User: A glutamate sits among leucines and a tyrosine on the helical site of my target, a Cthe-2314-like HEPN domain-containing protein from Cohnella.

The target is: MLRALFGEPPYDWGGPVRNTIDAMERFALLMQEQGEGDSVEAARIRKYQIWTEGLLRSLDELESSRYAALRFAKMLNVTSFEEMTPEDRLNYYNHIYFDKNAFIRLFSVLDKLGTLMNEYLGLDTENRMENHFSFFTVLRNMRHNGLHPELAEKLEALYEPRRETMGRLRRRRNMEIHQMNAELQDDLLQVLNVKREQPHLENIDENMDDLNEGWELVYLALALVFNHMCKKAKKQTHHA

My starting nanobody is: EVQLVESGGGLVQAGGSLRLSCVASGISIELLFVAWYRQPPGNERDWVATIGPEFNFYADSVKGRFTVSRDNAKNTLYLQMNSLEPEDTATYYCWDILDDIWGQGTLVTVSS

Backbone model:
């Protein structure tokens, strides 16, 4: 949708992300087939279908926000705030808007994935871990408690090299949430003459690299998890 | 059937270079998420490097010396190893993480 507003072709879902889409759609179809009927179990299985279809929409929305953040970043031709024209400032603020939208959506997708994993795979993360629930707490539960060790090994191989990048993205998401919750304190900060450091424009390139690494982690994690869940679903069909 | 075959191992003097190949069959390497691992004699397997769709990652012990790449036309992944040290002596494996397929390995020996 956003690409069409800039006169650009749609995102290529047939590229590296194709494995992810295929795995998710296959799982949704398996849940649709197994969820036929009126039983309580059938209703629970239909929930997994609905959640998977919701994740597909969320992935598309994340891609759109990431694209817009990158697109507005490319429109900036200056190295400092002092050199910005009014048009540069508008492009910068639009970049910031979509960048924030993108990294918030990124963690929302991961947490929805963690919720689905937690329920479908029976991980019981809330009772096993002390930390606040998140996708990363689910991963830690699996590793520390030996749950689904083949999947956990693959997810660790995906996450560990990206640990610092995901940490930076998480801190930015947390900072944004705290600032939104402190809206009523903006006037107090001005009264106390607290000056905020202006972001350097080179931070944009680093932030976009982090966002793109996060995008890759998200769709690879989805592929790994949904491939595993499809295998589990097929084994249950054969026993039934 | 998906298979990975490593090659290019051998004996090299310290400070030398080797290029390992991981040839894929039954699947396109454009879509692969592959890690290189190595197993030193008598030790556990260690992570070396990962080649993803857009981003590559390296263990601290090889950063700056080793580089991963792909050649889509040959359906082949490469591990370029420069400035080799005796501690790099190991059997090197490639792992297709998405399909959970390992190659058979190729031995690299670095002499003093």

Expert: That is target E216, which faces the binder's CDR2 loop. Numbering runs sequentially along each chain, without an antibody scheme. All structures and binding effects here are predictions from modelled interfaces, not measurements.

User: Binder E54 lies near that like-charged E216 and makes a backbone hydrogen bond to it. Judge the mutant with E to D at position 54: does predicted binding drop?

Expert: Yes, it drops in the model, so the parent sequence stays. D54 keeps both the hydrogen bond and the nearby like charge, so the contacts don't explain the loss.

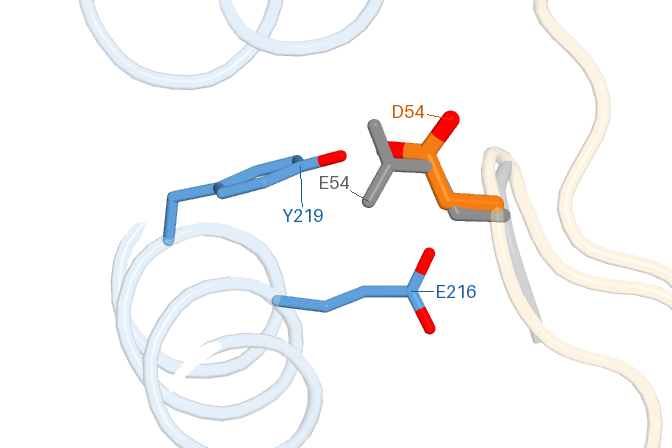
E to D at position 54, with the old side chain gray, the new one orange, and target E216 and Y219 blue. Each close-up shows one of several predicted models, with close polar atoms joined by dashes; only those that persist from model to model count as bonds in the text.

User: In CDR3, W95 rests against target E153, K154 and A157. Does W to Y at position 95 leave predicted affinity intact?

Expert: No, computed affinity drops sharply. The mutant has no reliable placement on the target; perhaps tyrosine's smaller ring cannot cover this patch.

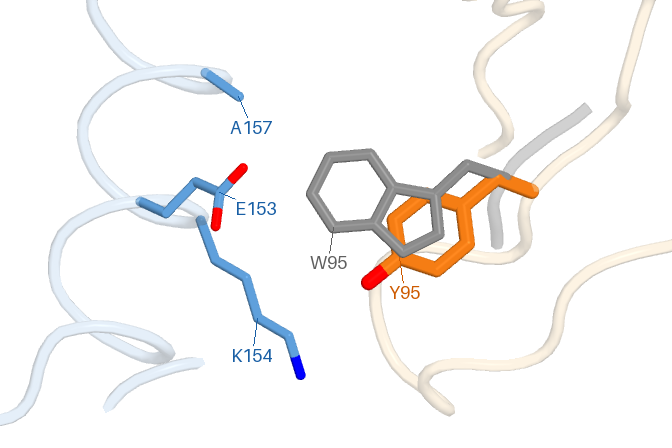
W to Y at position 95, beside target E153, K154 and A157.

User: F57 in CDR2 contacts target P161, R162 and E213. Does F to M at position 57 do anything to modelled binding?

Expert: Yes, it is predicted to weaken it greatly. Methionine reaches the same residues, suggesting that the flat ring's shape matters.

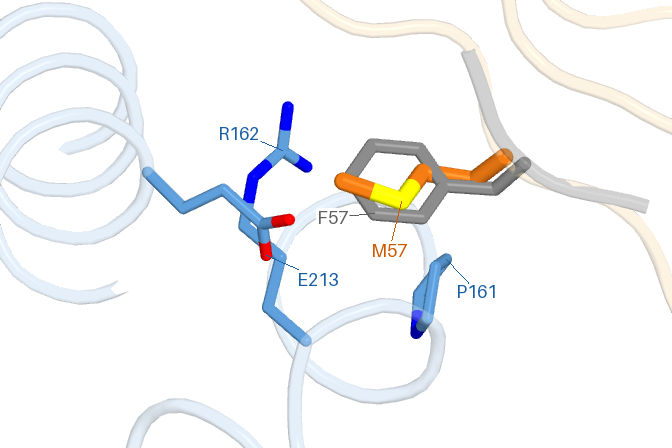
F to M at position 57, beside target P161, R162 and E213.

User: P53 in CDR2 nestles against target P16, E216 and Y219. Does P to L at position 53 strengthen or weaken the modelled complex?

Expert: It weakens it severely in the prediction, leaving no dependable binding arrangement. Proline's rigidity may hold the loop in shape.

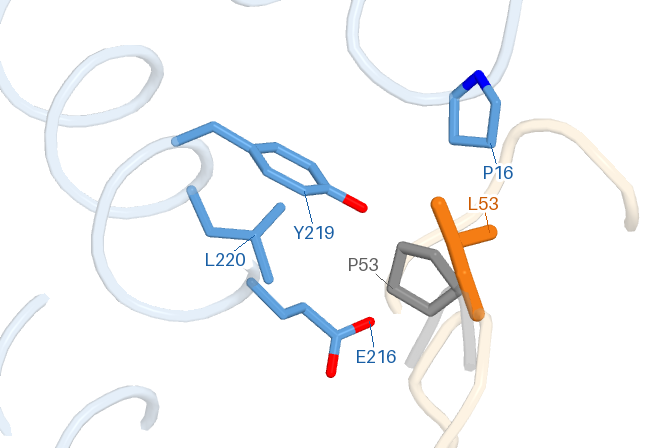
P to L at position 53, among target P16, E216, Y219 and L220.

User: F55 in CDR2 lies against target N212 and E213. Should F to M at position 55 go into affinity maturation?

Expert: No; it seems to undermine predicted binding badly. Both contacts persist, but a flexible chain probably covers them less well than a ring.

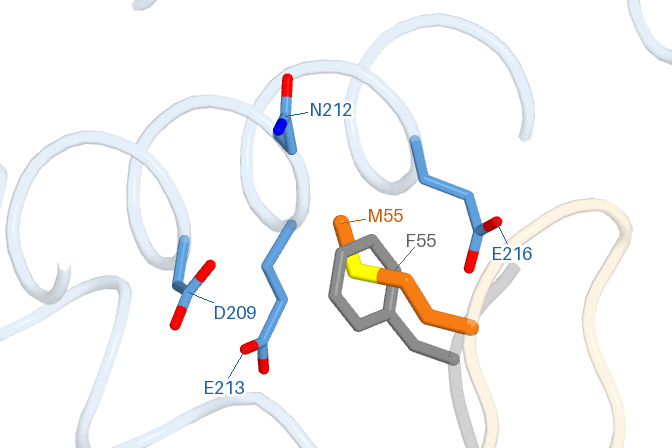
F to M at position 55, near target D209, N212, E213 and E216.

User: D100 in CDR3 touches target K154 and sits near the like-charged E150. Judge D to T at position 100: does predicted binding drop?

Expert: Yes, it drops steeply in the model, and the binder's placement becomes uncertain. Attraction to K154 may outweigh any repulsion from E150.

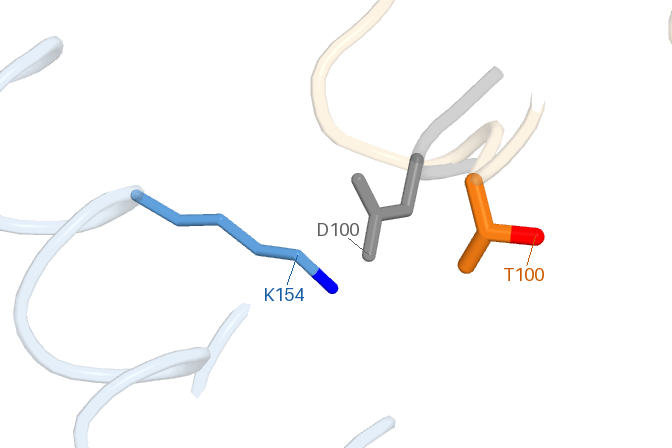
D to T at position 100, overlaid on the parent sequence's pose beside target K154.

User: Back at binder F57, against target P161, R162 and E213, does F to W at position 57 leave predicted affinity intact?

Expert: No, expected affinity falls a long way, with no trustworthy pose. Tryptophan may be too bulky; since methionine also loses, both size and shape seem important.

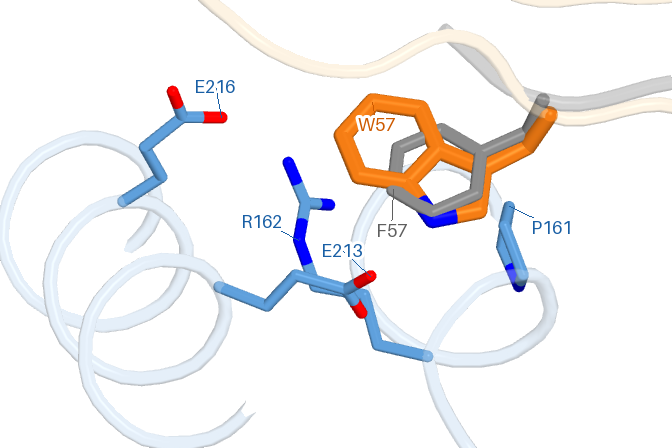
F to W at position 57, near target P161, R162, E213 and E216.

User: Does D to S at position 100, replacing the aspartate near target K154 and E150, do anything to modelled binding?

Expert: Yes, predicted binding is much weaker, and no clear docking emerges. Serine and threonine both remove the negative charge, which points to that charge being useful.

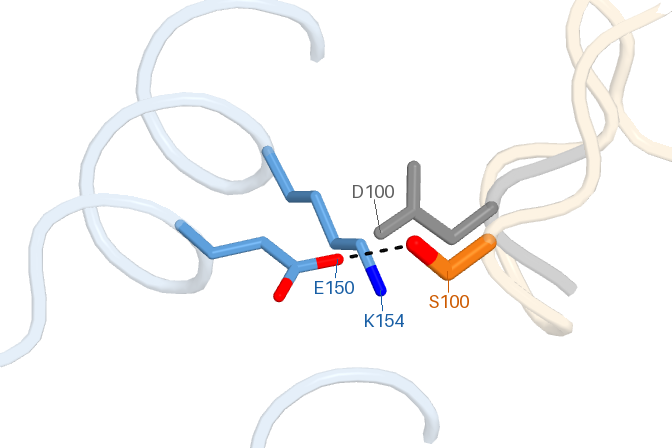
D to S at position 100, beside target E150 and K154.

User: G52 in CDR2 only grazes target E216. Does G to H at position 52 strengthen or weaken the modelled complex?

Expert: It is predicted to weaken it greatly. The binder finds no convincing position, possibly because the ring crowds a tight space.

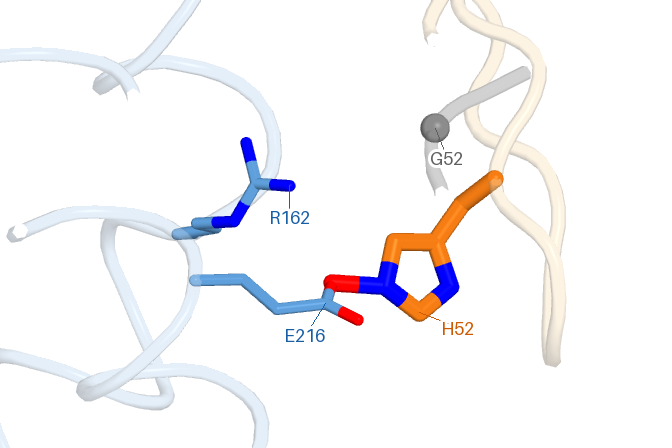
G to H at position 52, beside target R162 and E216.

User: Should G to R at position 52, replacing that same glycine beside target E216, go into affinity maturation?

Expert: No; it seems to undermine computed binding severely, and the pose is again unresolved. Arginine could complement E216, but its bulk, or repulsion from target R162, may prevail.

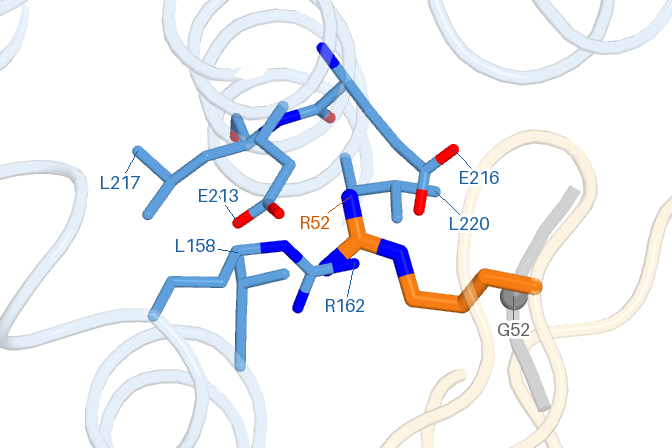
G to R at position 52, overlaid on the parent sequence's pose among target L158, R162, E213, E216, L217 and L220.

User: Judge F to N at position 55, replacing the ring against target N212 and E213: does predicted binding drop?

Expert: Yes, it drops heavily in the model. N55 touches target E213 and E216 and hydrogen-bonds to E216, including through backbone, but loses N212. Those polar bonds apparently cannot replace aromatic packing.

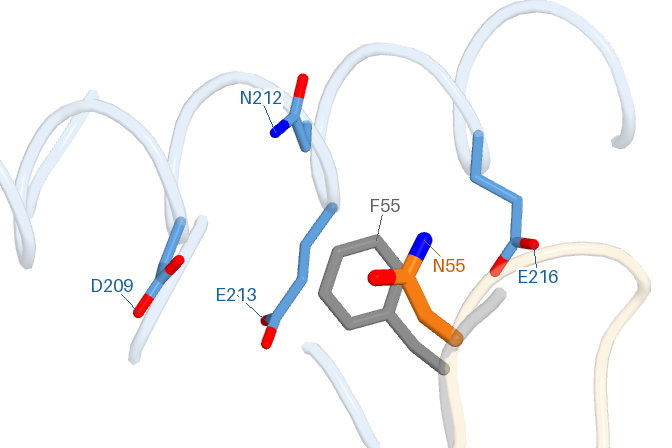
F to N at position 55, near target D209, N212, E213 and E216.

User: L31 in CDR1 leans on target P16. Does L to G at position 31 leave predicted affinity intact?

Expert: No, computed affinity actually increases, and this mutant becomes the parent sequence. G31 makes no lasting target contact, so the gain has no direct explanation there. Glycine might let the loop settle more comfortably.

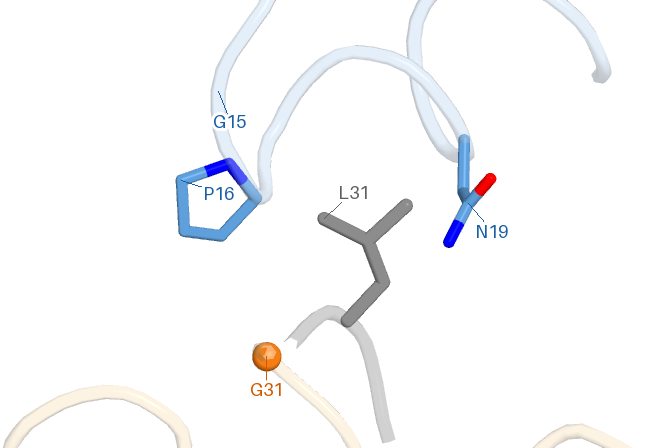
L to G at position 31, near target G15, P16 and N19.

User: On this new parent sequence, does W to F at position 95, against target E153, K154 and A157, do anything to modelled binding?

Expert: Yes, it is predicted to weaken it greatly. F95 has no stable hold on the target. Binder P53 gains contact with target Y219, but binder L98 loses target L220, and binder D100 leaves target K154 and E150. As with tyrosine, a smaller ring seems unable to anchor CDR3.

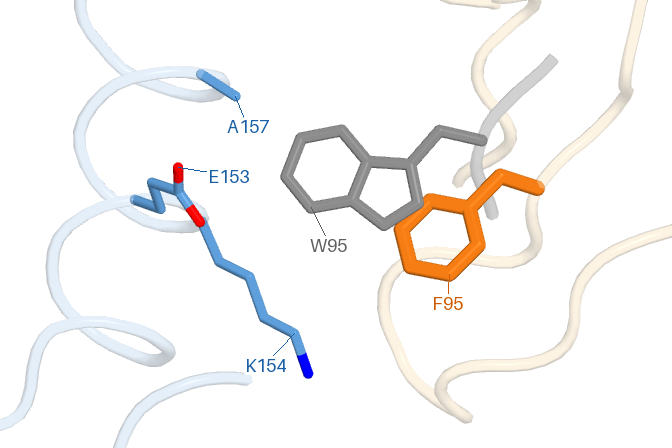
W to F at position 95, beside target E153, K154 and A157.

User: Does G to S at position 52, where glycine just brushes target E216, strengthen or weaken the modelled complex?

Expert: It strengthens it in the prediction, so the mutation joins G31 in the parent sequence. S52 hydrogen-bonds to target R162 and E216. Its small hydroxyl probably fits where histidine and arginine cannot.

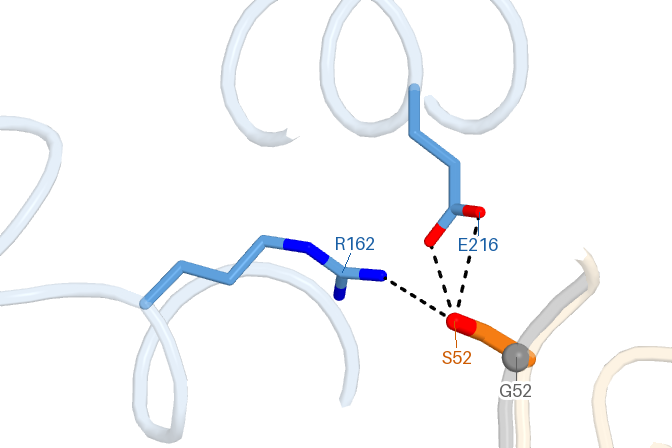
G to S at position 52, beside target R162 and E216.

User: Which design comes out best overall?

Expert: The one with L to G at position 31 and G to S at position 52. It is predicted to bind far better than the start, with a confidently modelled interface.

Its sequence is: EVQLVESGGGLVQAGGSLRLSCVASGISIEGLFVAWYRQPPGNERDWVATISPEFNFYADSVKGRFTVSRDNAKNTLYLQMNSLEPEDTATYYCWDILDDIWGQGTLVTVSS

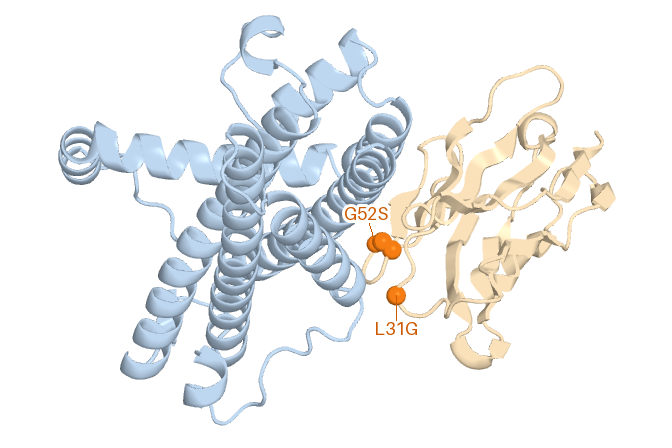
The whole final complex, with the target pale blue, the binder pale orange and the changed side chains as orange spheres.

User: What does this target want from a binder?

Expert: The predictions favor specific aromatics on the binder: W95 against target E153, K154 and A157, F57 against P161, R162 and E213, and F55 against N212, E213 and E216. Around target E216, they favor a small hydrogen-bonding serine at binder position 52, rigid proline at 53, and glutamate over aspartate at 54. They also prefer glycine to leucine at 31, and aspartate at 100, which forms a salt bridge with target K154 in the final model.

Binder F33 and L98 cover the target's leucines, while binder W47 meets target P161 and binder I97 meets target K154, though no mutant tests these positions.

The predictions argue against bulk at 52, leucine at 53, removing the charge at 100, shrinking the ring at 95, or replacing the phenylalanines at 55 and 57, even with side chains that reach the same neighbours.